User: The target is a rhodanese-like domain-containing protein from Bacteroidota: MLSYLKNKFFGPNIDYTELMQNGALIVDVRSPQEFNAGHAKKSKNIPLNVLKSKTASLKGKEIILVCKSGGRAGMAKSILKKEGIIAHNLGPWQRAQTL

The starting minibinder has 66 residues: LEEAVRRIEGRGLSPRERELLEGVARALRAPSADAVIEEMLRVVQRLTPADQDTYLRFFREIVEAQ

Structure prediction before any mutation:
Amino acid sequence: MLSYLKNKFFGPNIDYTELMQNGALIVDVRSPQEFNAGHAKKSKNIPLNVLKSKTASLKGKEIILVCKSGGRAGMAKSILKKEGIIAHNLGPWQRAQTL
Amino acid sequence: LEEAVRRIEGRGLSPRERELLEGVARALRAPSADAVIEEMLRVVQRLTPADQDTYLRFFREIVEAQ
Repeated sequence: MLSYLKNKFFGPNIDYTELMQNGALIVDVRSPQEFNAGHAKKSKNIPLNVLKSKTASLKGKEIILVCKSGGRAGMAKSILKKEGIIAHNLGPWQRAQTL
Repeated sequence: LEEAVRRIEGRGLSPRERELLEGVARALRAPSADAVIEEMLRVVQRLTPADQDTYLRFFREIVEAQ
């Protein structure tokens, strides 16, 4: 059970540069206050608490999830998978700054 | 599970951190991975962003300890 949960939330390392070249969206699931204090230039803010209700614009696209440290992004990945949306947990939002 | 929880508790947790860790441990006792995720979502939706981070950090520490 625990190894399945680890993989489901945090997953294997993938090539995020290739995903960006293929049109992936960067979604930052932190609070609006955290986002406004600093965020990756190409990222869109959809706070974790409202993510489930805002999935329509995400359908049909690959999603790169970021947050402060990876926890919220892992939960977001699980939420989006239930909606049929392919999402990857990049972890800290600072990692998206070079994408 | 119990060994990973004890290891985290050894750091000297605040009362709030202990509550959040206990919440993670309770969710991880659910009978299936899907039930664990459902319980965690239920808990997380009622937490502040700071408490969500603490809760999910404890979750990560436990699942990565394997």

Where does it sit?

Model: Binder helices 3 and 4 meet the target's N-terminal helix, including Leu5, Phe9 and Phe10, and a second helix bearing Arg72, Met75 and Ile79. Target loops around Asn49 and Ser69 border the site. All structures and binding effects here are computed, not measured.

User: Take the starting design as the template, our best so far. Does p.Leu47Asn + p.Phe59Ile strengthen binding?

Model: No, predicted binding weakens. Binder Leu47 only grazes target Asn49, whereas Phe59 nestles against target Leu5, Phe9 and Phe10. Losing that aromatic ring may cost packing, but the variant cannot be placed reliably and neither mutation is isolated.

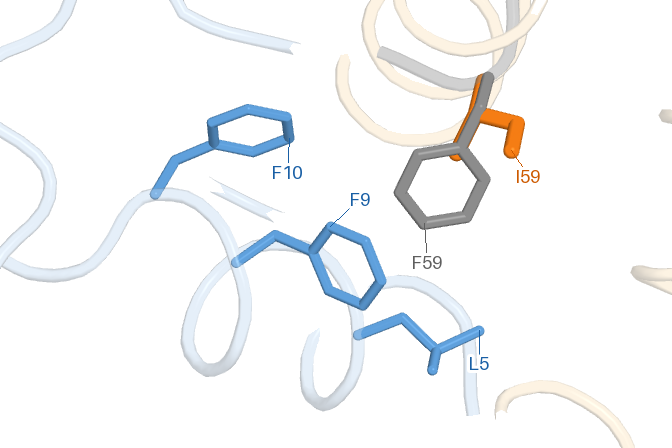
p.Phe59Ile overlaid on the template's pose near target Leu5, Phe9 and Phe10, with the old side chain gray, the new orange and target residues blue. Throughout, dashed lines are the polar contacts of just the one model drawn; only those that persist from model to model count as bonds in the text.

User: Does p.Ser32Asp + p.Arg60Asp leave affinity intact?

Model: No, predicted affinity drops. Binder Ser32 skims target Met1, and Arg60 lies against target Phe10. A short, charged aspartate probably covers that ring poorly, though the new pose is uncertain.

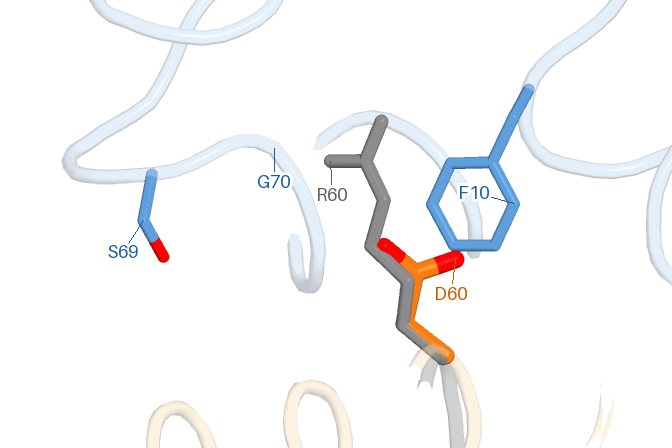
p.Arg60Asp overlaid on the template's pose, with target Phe10, Ser69 and Gly70.

User: How's binding affected by p.Pro31Tyr + p.Gln66Met?

Model: Negatively, the model predicts. Binder Pro31 has no stable target contact, while Gln66 rests on target Leu2. Methionine should suit a leucine neighbor, so the old contacts offer no explanation, and no dependable pose emerges.

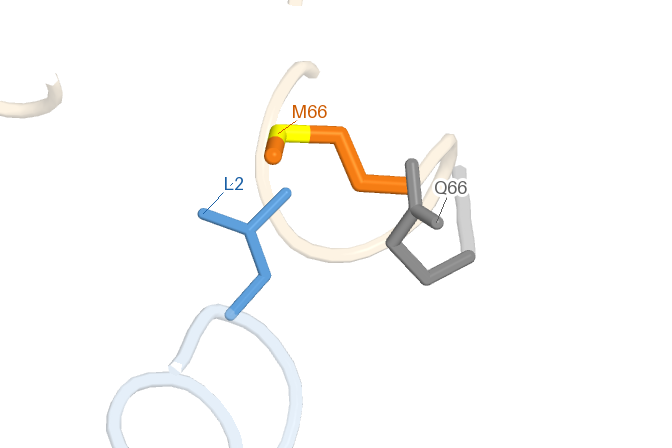
p.Gln66Met overlaid on the template's pose, with target Leu2.

User: Can the p.Leu28Met variant out-bind the template?

Model: No, it is predicted to fall short. Binder Leu28, in helix 2, brushes target Met1, Leu2 and Leu5. Methionine stays hydrophobic but changes the shape; with its placement unresolved, the cause is unclear.

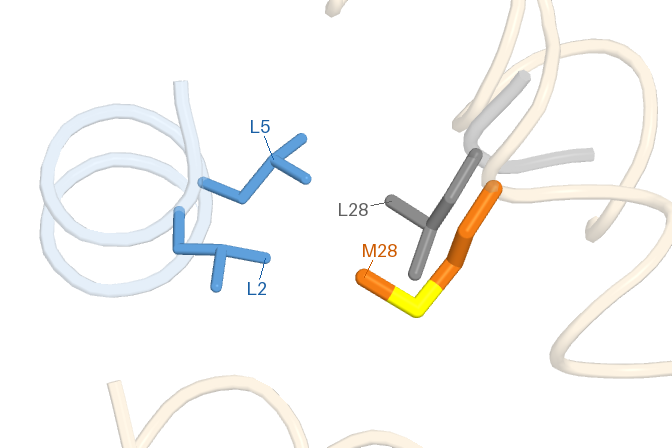
p.Leu28Met with target Leu2 and Leu5.

User: Before I order p.Asp53Tyr + p.Ile62Tyr, does it hurt binding?

Model: Yes, modelled binding suffers. Binder Asp53 forms a salt bridge with target Arg72, despite nearby target Glu34, and Ile62 grazes target Leu2. Tyrosine gives up that charge pairing, a possible cause, although the variant's pose is unreliable.

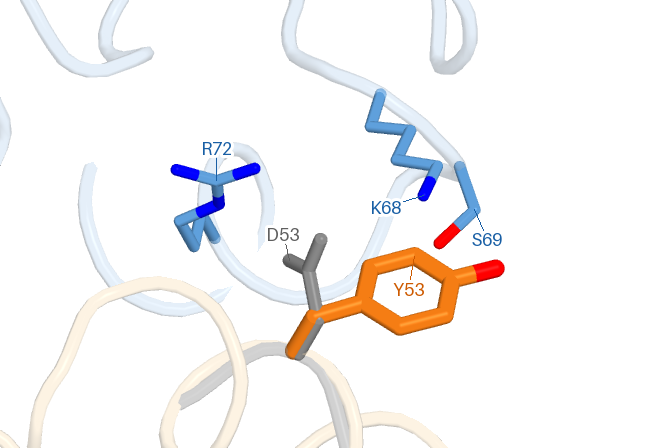
p.Asp53Tyr overlaid on the template's pose, with target Lys68, Ser69 and Arg72.

User: Does p.Ser32Thr impair binding?

Model: Yes, binding is predicted to be impaired. Binder Ser32 sits in a loop, just reaching target Met1. Threonine adds only a methyl group, yet the complex becomes uncertain; the contacts don't say why.

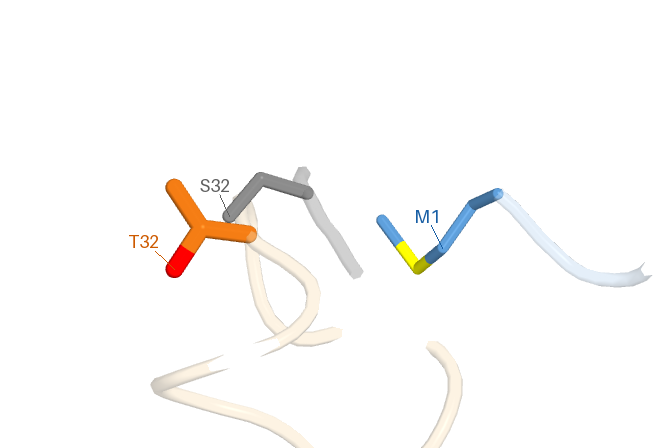
p.Ser32Thr with target Met1.

User: Does p.Leu28Tyr + p.Phe59Tyr bring stronger binding?

Model: No, computed binding weakens. Both binder positions face the target's hydrophobic N-terminal helix. A hydroxyl at 59 could be awkward among target Leu5, Phe9 and Phe10, but there is no trustworthy pose, and position 28 may contribute.

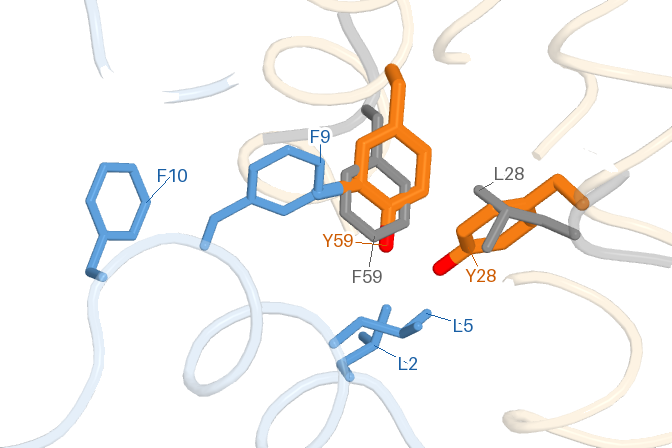
p.Phe59Tyr and p.Leu28Tyr with target Leu2, Leu5, Phe9 and Phe10.

User: Is affinity preserved with p.Leu28Ile + p.Leu56Phe?

Model: No, it is expected to drop. Binder Leu28 is peripheral, but Leu56 fits against target Gly71, Arg72 and Met75. Phenylalanine might crowd that spot, though the variant's contacts cannot be established.

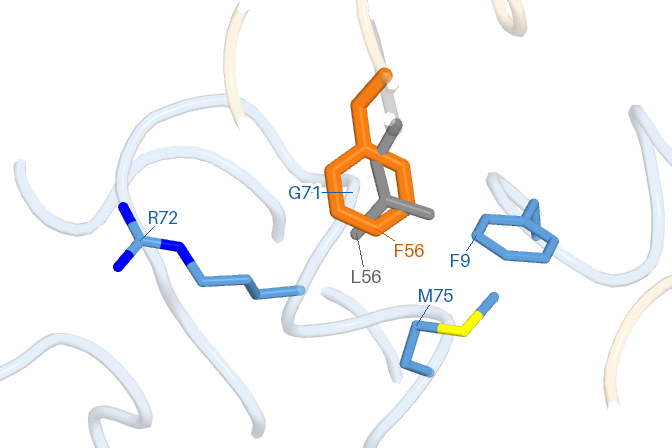
p.Leu56Phe with target Phe9, Gly71, Arg72 and Met75.

User: What does p.Asp53Tyr + p.Val63Trp do to binding?

Model: It lowers predicted binding. The salt bridge to target Arg72 is again forfeited, and bulky tryptophan replaces a valine lying against target Lys6. Either could matter, and the docking is uncertain.

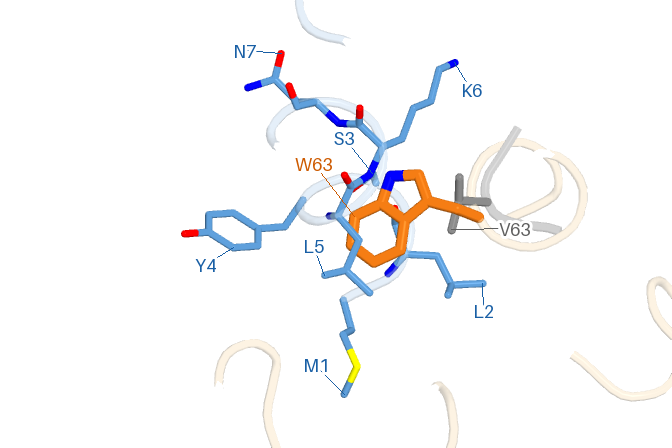
p.Val63Trp overlaid on the template's pose, with target Met1 through Asn7.

User: Can p.Arg57Asp out-bind the template?

Model: Yes, by a large predicted margin. Binder Arg57, in helix 4, has no lasting target contact, whereas Asp57 hydrogen-bonds to target Ser69. Swapping positive charge for negative probably also suits nearby target Lys68 and Arg72. This variant becomes the template.

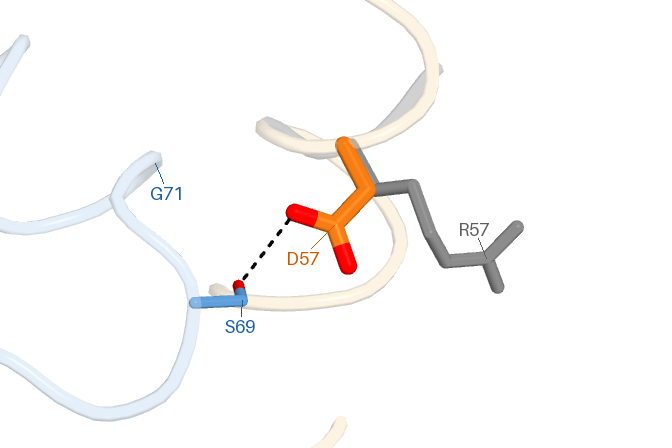
p.Arg57Asp with target Ser69 and Gly71.

User: Before p.Val36Ala goes on the order sheet, does it hurt binding?

Model: No, it's essentially neutral in the predictions. Binder Val36 presses on target Leu5, while alanine only skims Leu5 and Met1. Binder Ala33 gains contact with target Met1, perhaps compensating. The template stays.

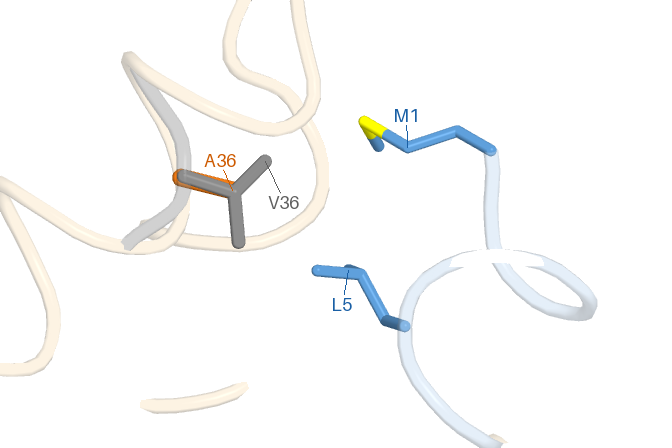
p.Val36Ala with target Met1 and Leu5.

User: Does p.Val43Thr + p.Gln45Met impair binding?

Model: No, it improves predicted binding. Binder position 43 makes no consistent target contact either way. Gln45 grazes target Asn49, whereas Met45 settles against target Leu48 and Asn49; binder Gln66 loses its contact with target Leu2. Methionine's flexible, nonpolar chain plausibly helps, but it isn't tested alone. Both mutations join the template.

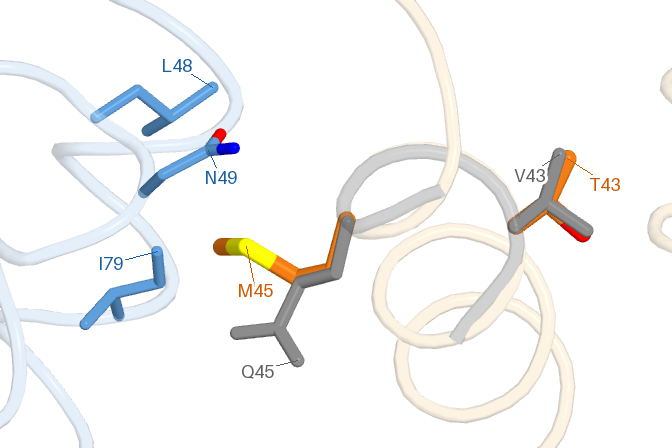
p.Gln45Met and p.Val43Thr with target Leu48, Asn49 and Ile79.

User: Does p.Asp53Gln + p.Phe59Met bind more strongly than this template?

Model: No, predicted binding weakens sharply, and the pose is no longer reliable. The binder loses both the charge paired with target Arg72 and the ring against target Leu5, Phe9 and Phe10. Their shares of the loss cannot be separated.

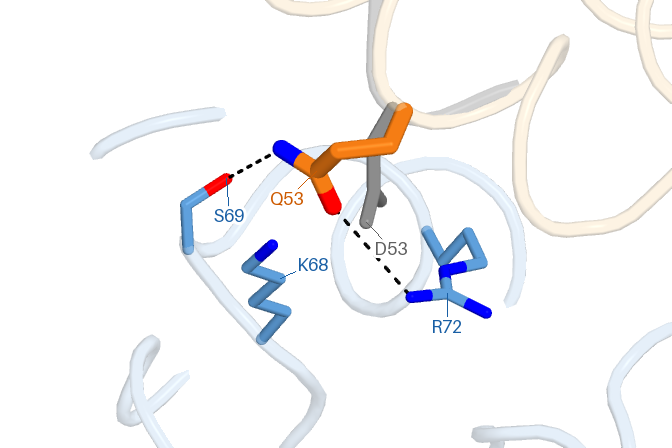
p.Asp53Gln with target Lys68, Ser69 and Arg72.

User: Does p.Leu28Ile + p.Gln66Arg leave affinity intact?

Model: No, computed affinity drops. Binder Ile28 meets target Leu2 more fully than leucine does, but Arg66 loses the contact Gln66 makes with target Ser3 in this template. Extra positive charge may suit this lysine-rich target helix poorly, though either mutation could be responsible.

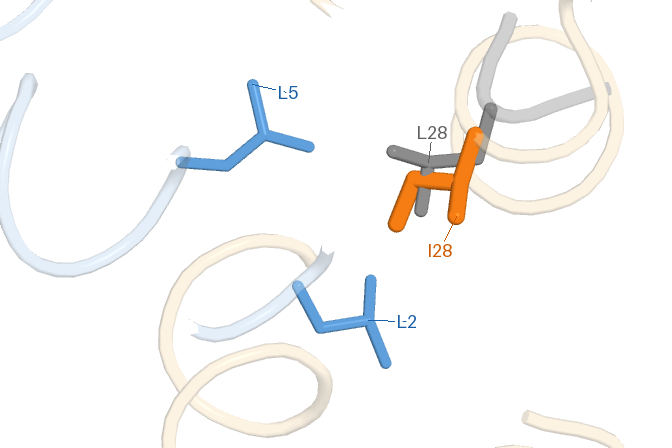
p.Leu28Ile with target Leu2 and Leu5.

User: How's binding affected by p.Ala30Arg + p.Pro49Asp?

Model: Very negatively, by prediction. Binder position 30 grazes target Met1 before and after. Pro49 skims target Ser31, Glu34 and Arg72; Asp49 hydrogen-bonds to Ser31 but puts negative charge beside Glu34. Binder Gln52 loses its packing against target Arg72, while Gln66 regains target Leu2. Repulsion may outweigh the new bond, though Arg30 could contribute.

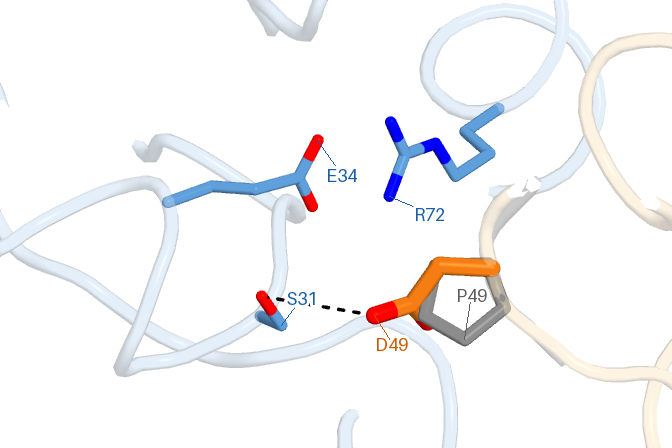
p.Pro49Asp with target Ser31, Glu34 and Arg72.

User: Can the p.Ile62Lys variant out-bind the template?

Model: No, it falls short in the model. Either side chain only brushes target Leu2. However, binder Phe59 and Val63 both lose target Phe10, even as Ala33 gains target Leu5 and Met40 gains target Met75. Isoleucine may help seat helix 4.

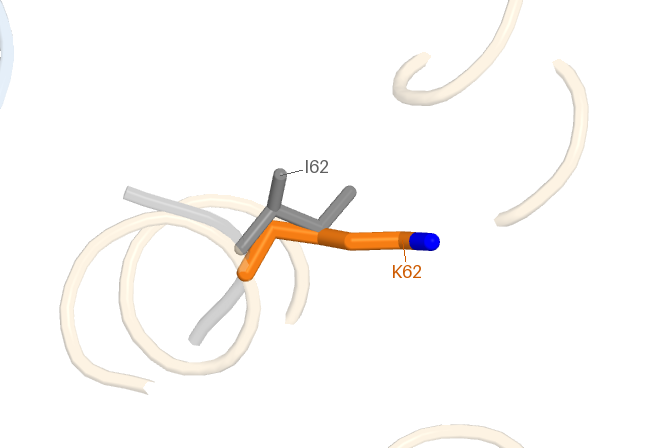
p.Ile62Lys, with no target residue close enough to draw.

User: Before I order p.Val36Ala + p.Leu41Tyr, does it hurt binding?

Model: No, it is predicted to help. Binder Ala36 again just skims target Met1 and Leu5. Tyr41 keeps leucine's contacts with target Met75 and Ile79, and binder Met45 gains a backbone hydrogen bond to target Asn49. Since p.Val36Ala alone is neutral on an earlier template, tyrosine's broader surface is the likelier cause. Both mutations are kept.

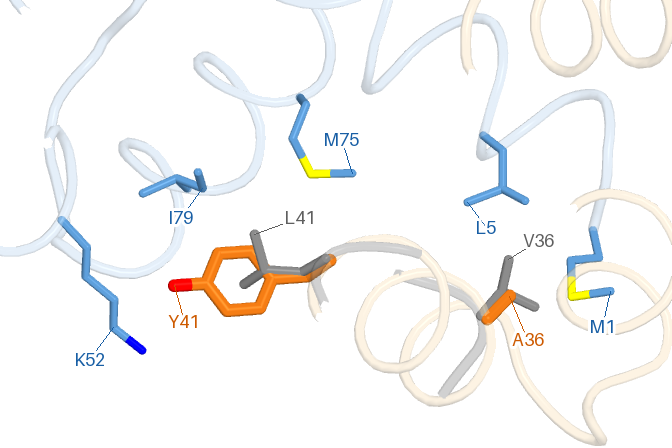
p.Leu41Tyr and p.Val36Ala with target Met1, Leu5, Lys52, Met75 and Ile79.

User: Which design is best overall?

Model: The one carrying p.Val36Ala + p.Leu41Tyr + p.Val43Thr + p.Gln45Met + p.Arg57Asp. It is predicted to bind far better than the start, with a confidently modelled interface.

Its sequence is: LEEAVRRIEGRGLSPRERELLEGVARALRAPSADAAIEEMYRTVMRLTPADQDTYLDFFREIVEAQ

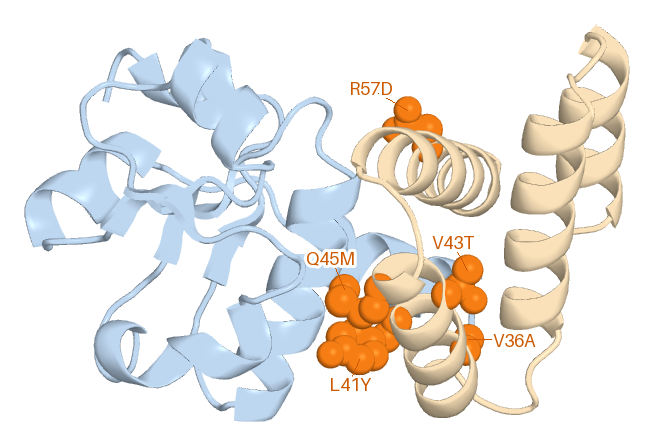
The final complex, with the target pale blue, the binder pale orange and side chains differing from the start as orange spheres.

User: What does this target want from a binder?

Model: The predictions favor hydrophobic cover for target Leu5, Phe9 and Phe10, supplied by binder Ile37, Met40, Phe59 and Val63, with the long side chain of Arg60 also against Phe10. They favor Leu56 and an aromatic Tyr41 around target Met75, and a flexible, nonpolar Met45 beside target Leu48 and Asn49, though these mostly rest on paired mutations. Binder position 36 can be small.

Among polar contacts, the clearest preference is binder Asp57, hydrogen-bonded to target Ser69. Binder Asp53 pairs with target Arg72, and Gln52 hydrogen-bonds to target Asn49.

The predictions discourage lysine at binder position 62 and, more tentatively, replacing Phe59 or Asp53 or adding an acid at 49 beside target Glu34. Light contact is no guarantee of tolerance: even conservative mutations of binder Leu28 and Ser32 lower predicted binding on the starting design.